The starting design was an antibody Fv modelled against the bacterial RutC family protein YjgH.

Target sequence: MLDKRTPAAMPTPFAKYSHSVIVPAGTRMLFCSGQLGLGTDGVVPDDVGDQADLCFKAIGLMLADAGMDFADIVRVNAFVTDRAFMAGYMASRDRHMPSPPPASTLMIVSGFTRPEFKVEIEVIAAKRD

Starting Fv: VH: QVQLQQSDAELVKPGASVKISCKASGYDFKNSNMHWVKQKPEQGLEWIGYIMPIFGVTKYNEKFKGKATLTADKSSSTAYMQLNSLTSEDSAVYFCKMQSYDYWGQGTTLTVSS VL: DIVMTQSQKFMSTSLGNRVSVTCKASQNIYSSLAWFQQKPGQSPKTLIYSASKRYSGVPDRFTGSGSGTDFTLTINNVQSEDLAEYFCQQRFTAYRTFGGGTKLEIK

Backbone model:
Amino acid sequence: MLDKRTPAAMPTPFAKYSHSVIVPAGTRMLFCSGQLGLGTDGVVPDDVGDQADLCFKAIGLMLADAGMDFADIVRVNAFVTDRAFMAGYMASRDRHMPSPPPASTLMIVSGFTRPEFKVEIEVIAAKRD
Amino acid sequence: QVQLQQSDAELVKPGASVKISCKASGYDFKNSNMHWVKQKPEQGLEWIGYIMPIFGVTKYNEKFKGKATLTADKSSSTAYMQLNSLTSEDSAVYFCKMQSYDYWGQGTTLTVSS
Amino acid sequence: DIVMTQSQKFMSTSLGNRVSVTCKASQNIYSSLAWFQQKPGQSPKTLIYSASKRYSGVPDRFTGSGSGTDFTLTINNVQSEDLAEYFCQQRFTAYRTFGGGTKLEIK
């Protein structure tokens, strides 16, 4: 199993993430491309939380294709285009992430390939088969 | 501690439908995919499909499309498998199995008899 | 779909012997293979994951080997409690296919 760590000598995480994750030798790894909030119907919802939910649905499908699920996520990297979007993204992340949570990075960026995209999310996963 | 508790054995007539339940406890139900497996006497294990409880998304073995329907209720942490148009070939033990860890339900015996 | 083949449906042996159960995949699954033991009237139990790693509590007389398409479960020093059916399963895809099983009988 993934070894998710929050060393006692460090400050307690303020959100749902672990400080680090050790991936055991011999695990199969999956590196996912970043996902944007585009539905299968071609619609980009206005709300960042709804966009994040679409990103996580796409990630769930990529995980399942590789015989994995959300419990196998090692880390989540996320990018939002405005500080105002952090809370909406984090609410979506927290609904999808396992306990203990994976490692996490959230950055504020200037934008994506289309101006209506408010969030992009990528994950790395690993599973012992 | 993780537990998968399946519904009781069923005796049903050909042509009927049955719904087998698998109640999960001891983990966050939505975060692990749930698999269903069929075992006939003398015939080994046969994968039916899975459901992603968080999205309701399913994947089926082609052999079971139209035969099996997988659903999940996140509020009760329960996965369901409905089997339609039952025949004697559907008589088997059916297991639910958690994807992320090697936990199996106890099995539900289905007997289809006229 | 990935087809898993266990060519021997039945094997018979004596206590203390060494037996090998084979499993072939129809395509490369790397090391994404598990071995299960099922005793009569019970749910399957995992013996080996990732082709060669023993699950917690599994005696070291059970070993898994192989990669790619050819896999072997070896039981050394067979004990009376090893009377069971043994299945392989590929875990490379979501489509969790099983081998047909091998029943081990002990004389």

All structures and binding changes here are computational predictions, not observations. Binder residues carry H: or L:, target residues have no prefix, and numbering is sequential along each chain.

CDR-H1 and CDR-H3 hydrogen-bonded to the target loop running from G67 to D69, while CDR-H2 lay against helical residues including K57, G60, A64 and H96. The light chain held R28 and the C-terminal R128 and D129.

Step 1 combined H:I54->L with L:S32->I, and predicted affinity was lower. H:I54 had rested against H96, and L:S32 had hydrogen-bonded to R28 and D129. The variant could not be placed reliably. Losing a hydroxyl between charged residues may have hurt, but so may the altered branching beside H96.

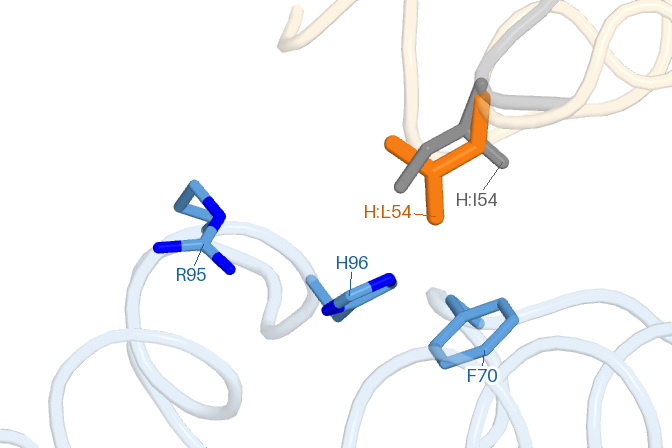
H:I54->L near F70, R95 and H96, with the old side chain gray, the new one orange and target residues blue. Here and below, any dashes link polar atoms that lie close in one sampled model; the discussion ignores those that don't recur across predictions.

Step 2, L:R91->H, was predicted to weaken binding greatly. This CDR-L3 arginine had lain along D129 and bonded to its backbone, while its own backbone bonded to R28. No dependable binding mode emerged with histidine, which is shorter, mostly neutral and probably a poor partner for an acidic chain end.

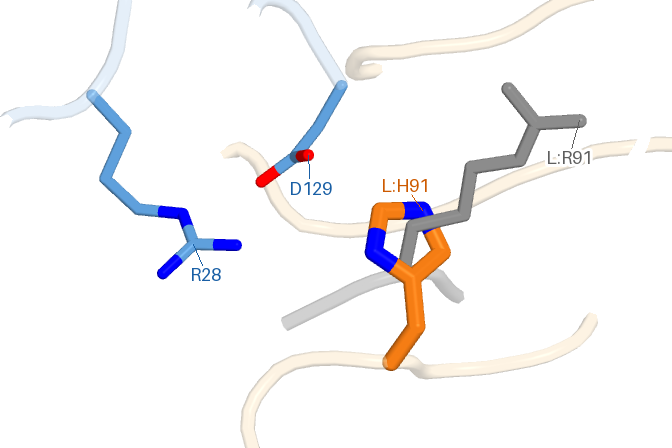
L:R91->H beside R28 and D129.

Step 3, L:A94->Y, left predicted affinity about the same. Both side chains only grazed A64, D65 and G67. Elsewhere H:Q99 gained a backbone hydrogen bond to K127, while L:R91 and L:F92 lost contacts with R28. The starting Fv remained the working design.

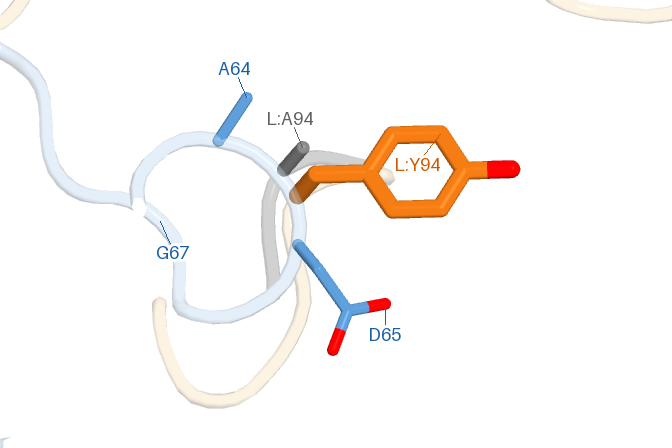
L:A94->Y near A64, D65 and G67.

Step 4 paired H:S32->H with L:Y55->Q, and the modelled interface improved. In CDR-H1, histidine traded serine's hydrogen bond to D69 for contact with A71, and neighbouring H:N33 settled against D69. In CDR-L2, glutamine hydrogen-bonded to R128, where tyrosine had made no lasting contact. Either substitution could explain the gain, and both entered the working design.

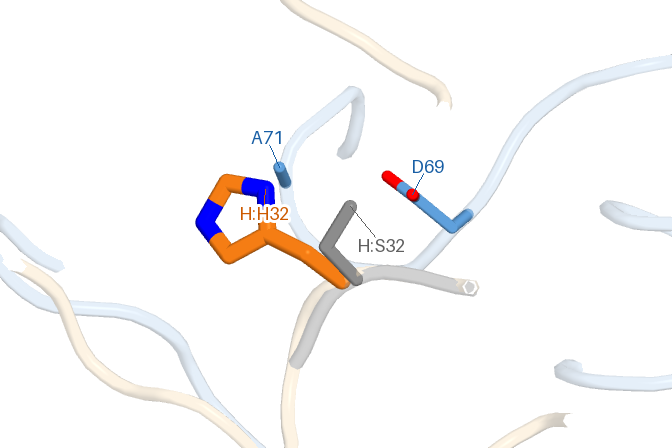
H:S32->H beside D69 and A71.

Step 5, H:N33->D with L:A94->K, was strongly disfavored by the calculation. H:N33 had sat against D69 and bonded to it through its backbone, whereas L:A94 made only marginal contact. The variant's placement was uncertain. Repulsion between the new aspartate and D69 is plausible, though the lysine may have contributed.

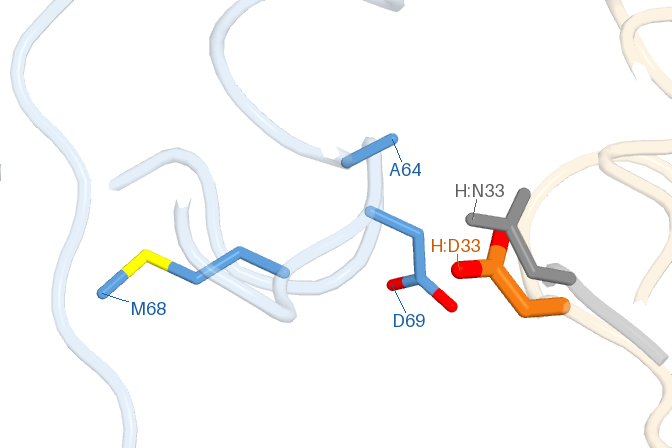
H:N33->D, overlaid on the earlier design's pose, near A64, M68 and D69.

In step 6, H:N33->R came with the reversion L:Q55->Y, and predicted affinity was much lower. The replaced residues had engaged D69 and R128 respectively, and again no reliable complex emerged. Arginine may be too bulky here despite its complementary charge, but its effect cannot be separated from the loss of the glutamine. Neither this pair nor the previous one was kept.

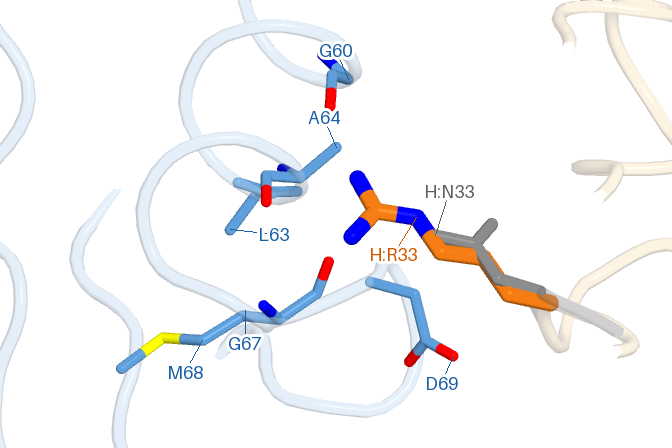
H:N33->R, overlaid on the earlier design's pose, near A64, G67, M68 and D69.

Step 7, H:Q99->N, was predicted to strengthen binding greatly. The CDR-H3 glutamine had hydrogen-bonded to the backbones of G67 and M68. Asparagine kept the G67 bond and now both touched and hydrogen-bonded to D69. Being one methylene shorter apparently positioned the amide better against this loop, even though H:Y101 lost contact with M1. The substitution was carried forward.

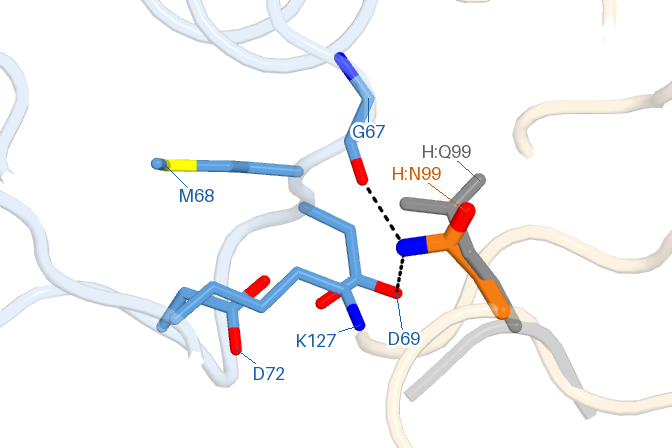
H:Q99->N among G67, M68, D69, D72 and K127.

With H:N99->P and L:R96->Y in step 8, the modelled interface deteriorated. Proline, which cannot donate hydrogen bonds, lost those to G67 and D69 and merely brushed K127, while H:S100 lost a bond to D72. Tyrosine preserved arginine's bond to the G67 backbone and removed a positive charge near K127, so proline seems the likelier cause.

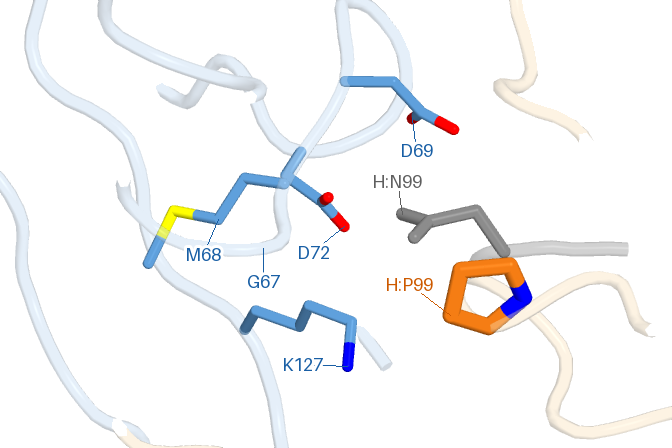
H:N99->P among G67, M68, D69, D72 and K127.

Step 9, H:F55->H, made little difference to predicted binding. Histidine kept the ring contacts with K57 and H96 and added a hydrogen bond to H96, but left F70. H:M52 picked up F70 and H:I54 reached R95, while H:N99 lost its bond to D69. Gains and losses may have cancelled, and phenylalanine stayed.

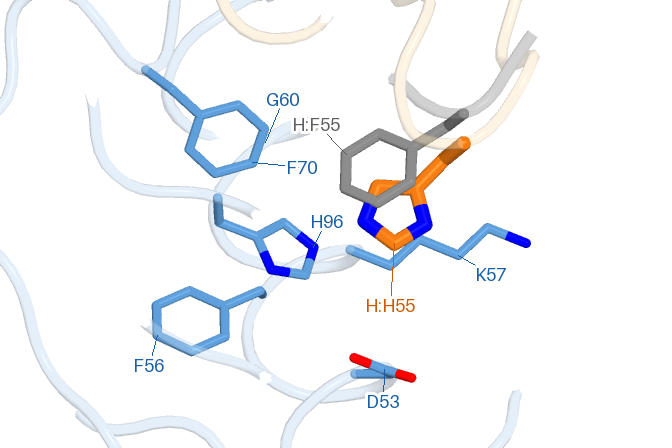
H:F55->H near F56, K57, F70 and H96.

Step 10 introduced H:N31->F and L:F92->Y, and the calculation favored the pair. H:N31 had touched only P98, whereas phenylalanine spread across F70, R95, H96, M97 and P98. The light-chain tyrosine only skimmed R28 and A66, loosening the earlier R28 contact. That suggests the new CDR-H1 ring helped by covering a partly nonpolar patch, although it was not tested alone. Both joined the working design.

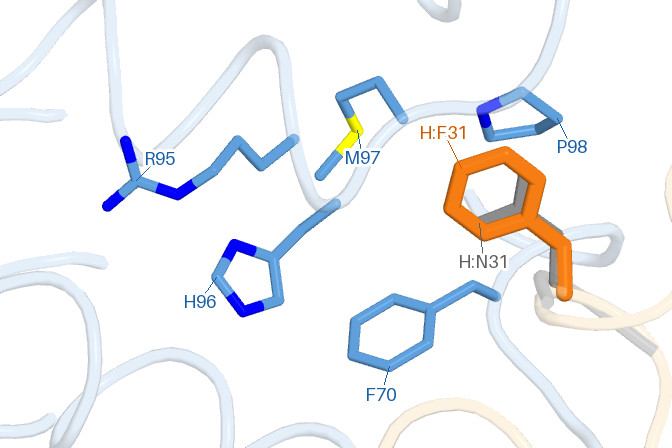
H:N31->F with F70, R95, H96, M97 and P98.

Step 11, H:M52->T plus L:A34->H, was predicted to impair binding. Methionine had reached G60, where the lack of a side chain exposes the helix, but the shorter threonine only grazed A64. Histidine turned alanine's faint contact with D129 into close contact and a hydrogen bond to its backbone, yet L:R91 lost its own bond there. The new bond may simply have displaced an existing one.

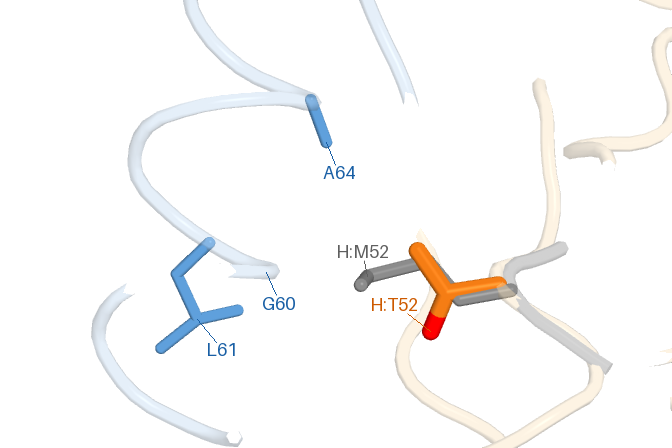
H:M52->T near G60, L61 and A64.

After H:N33->G in step 12, predicted affinity was lower. Glycine kept the backbone bond to D69 but lost asparagine's packing there and the bond it had by then formed to the M68 backbone. Contacts shifted elsewhere, with H:Y50 bonding to D69 and L:Q55 releasing R128. This lone substitution suggests that the asparagine side chain itself mattered.

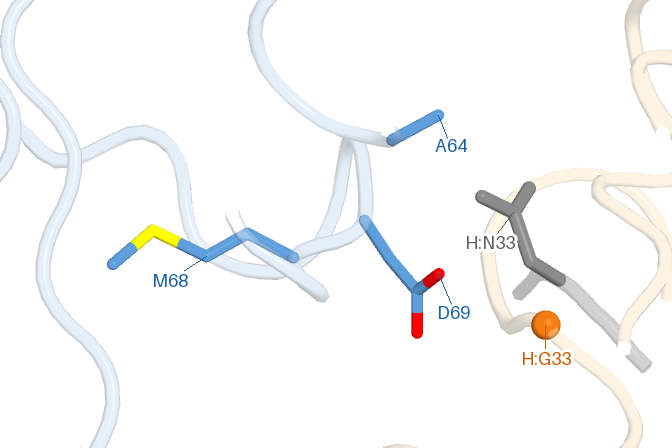
H:N33->G beside A64, M68 and D69.

Step 13 combined L:S32->Y and L:S50->E, and the modelled interface deteriorated sharply. Both serines had hydrogen-bonded to D129. Tyrosine leaned on R28 instead, glutamate hardly reached G26 or D129, and L:Q55 lost its bond to R128. Extra bulk, negative charge or both probably disturbed the fit around the acidic terminus. The working design was still that of step 10.

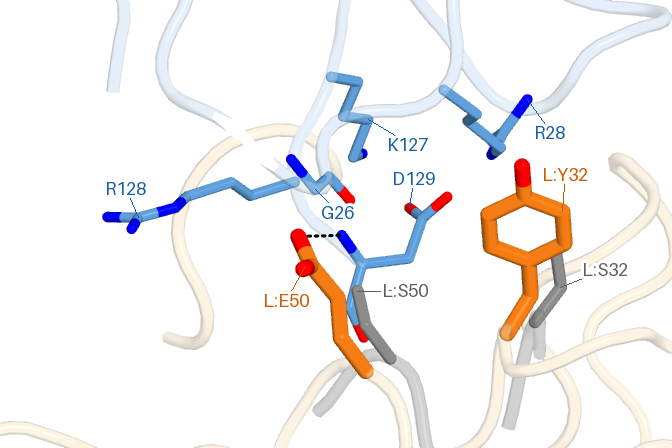
L:S50->E and L:S32->Y around G26, R28, K127, R128 and D129.

Step 14, H:D28->E with L:A94->G, was predicted to improve binding. Aspartate had made no stable contact, while the longer glutamate lay against P98 and S99 and bonded to the S99 backbone. Nearby, H:K30 gained a bond to the R95 backbone. Glycine gave up the packing against D65 that alanine had acquired, but kept their backbone-to-backbone bond. The added reach in CDR-H1 is the likelier explanation, though unproven, and both substitutions were kept.

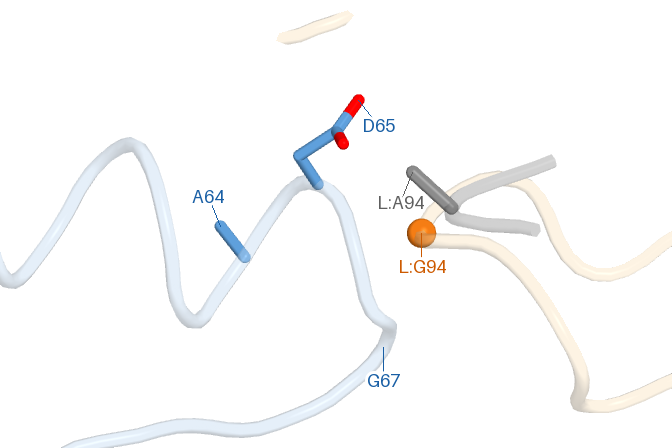
L:A94->G near A64, D65 and G67.

That design was the best overall, with much higher predicted affinity than the start. It carried H:D28->E, H:N31->F, H:S32->H, H:Q99->N, L:Y55->Q, L:F92->Y and L:A94->G.

Final Fv: VH: QVQLQQSDAELVKPGASVKISCKASGYEFKFHNMHWVKQKPEQGLEWIGYIMPIFGVTKYNEKFKGKATLTADKSSSTAYMQLNSLTSEDSAVYFCKMNSYDYWGQGTTLTVSS VL: DIVMTQSQKFMSTSLGNRVSVTCKASQNIYSSLAWFQQKPGQSPKTLIYSASKRQSGVPDRFTGSGSGTDFTLTINNVQSEDLAEYFCQQRYTGYRTFGGGTKLEIK

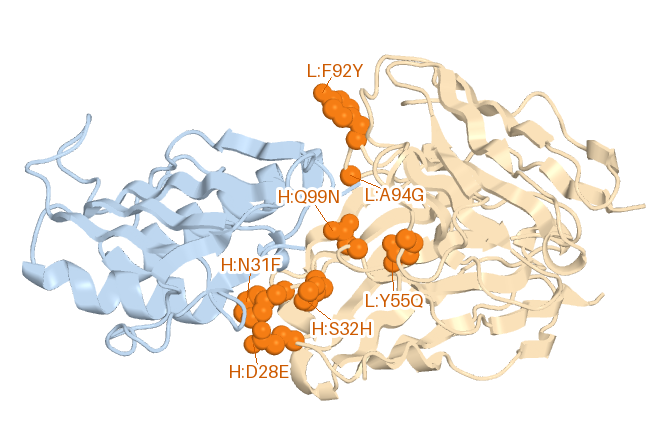
The final complex, with the target pale blue, the binder pale orange and side chains that differ from the start as orange spheres.

Against this target, the predictions favor short, neutral amides at H:33 and H:99 to hydrogen-bond with the G67 to D69 loop. Beside that loop, they favor broad coverage: an aromatic ring at H:31 over F70 and R95 to P98, histidine at H:32 against A71, glutamate at H:28 reaching S99, and a long nonpolar side chain at H:52 over G60. These four preferences are inferred from paired substitutions. At H:55, phenylalanine and histidine served about equally.

On the light chain, the predictions favor small serines at L:32 and L:50 and arginine at L:91 to hold D129, while added bulk at L:94 brought no benefit. They argue against removing the amides at the central loop, and probably against placing acidic residues next to D69 or D129 or crowding the target's C terminus.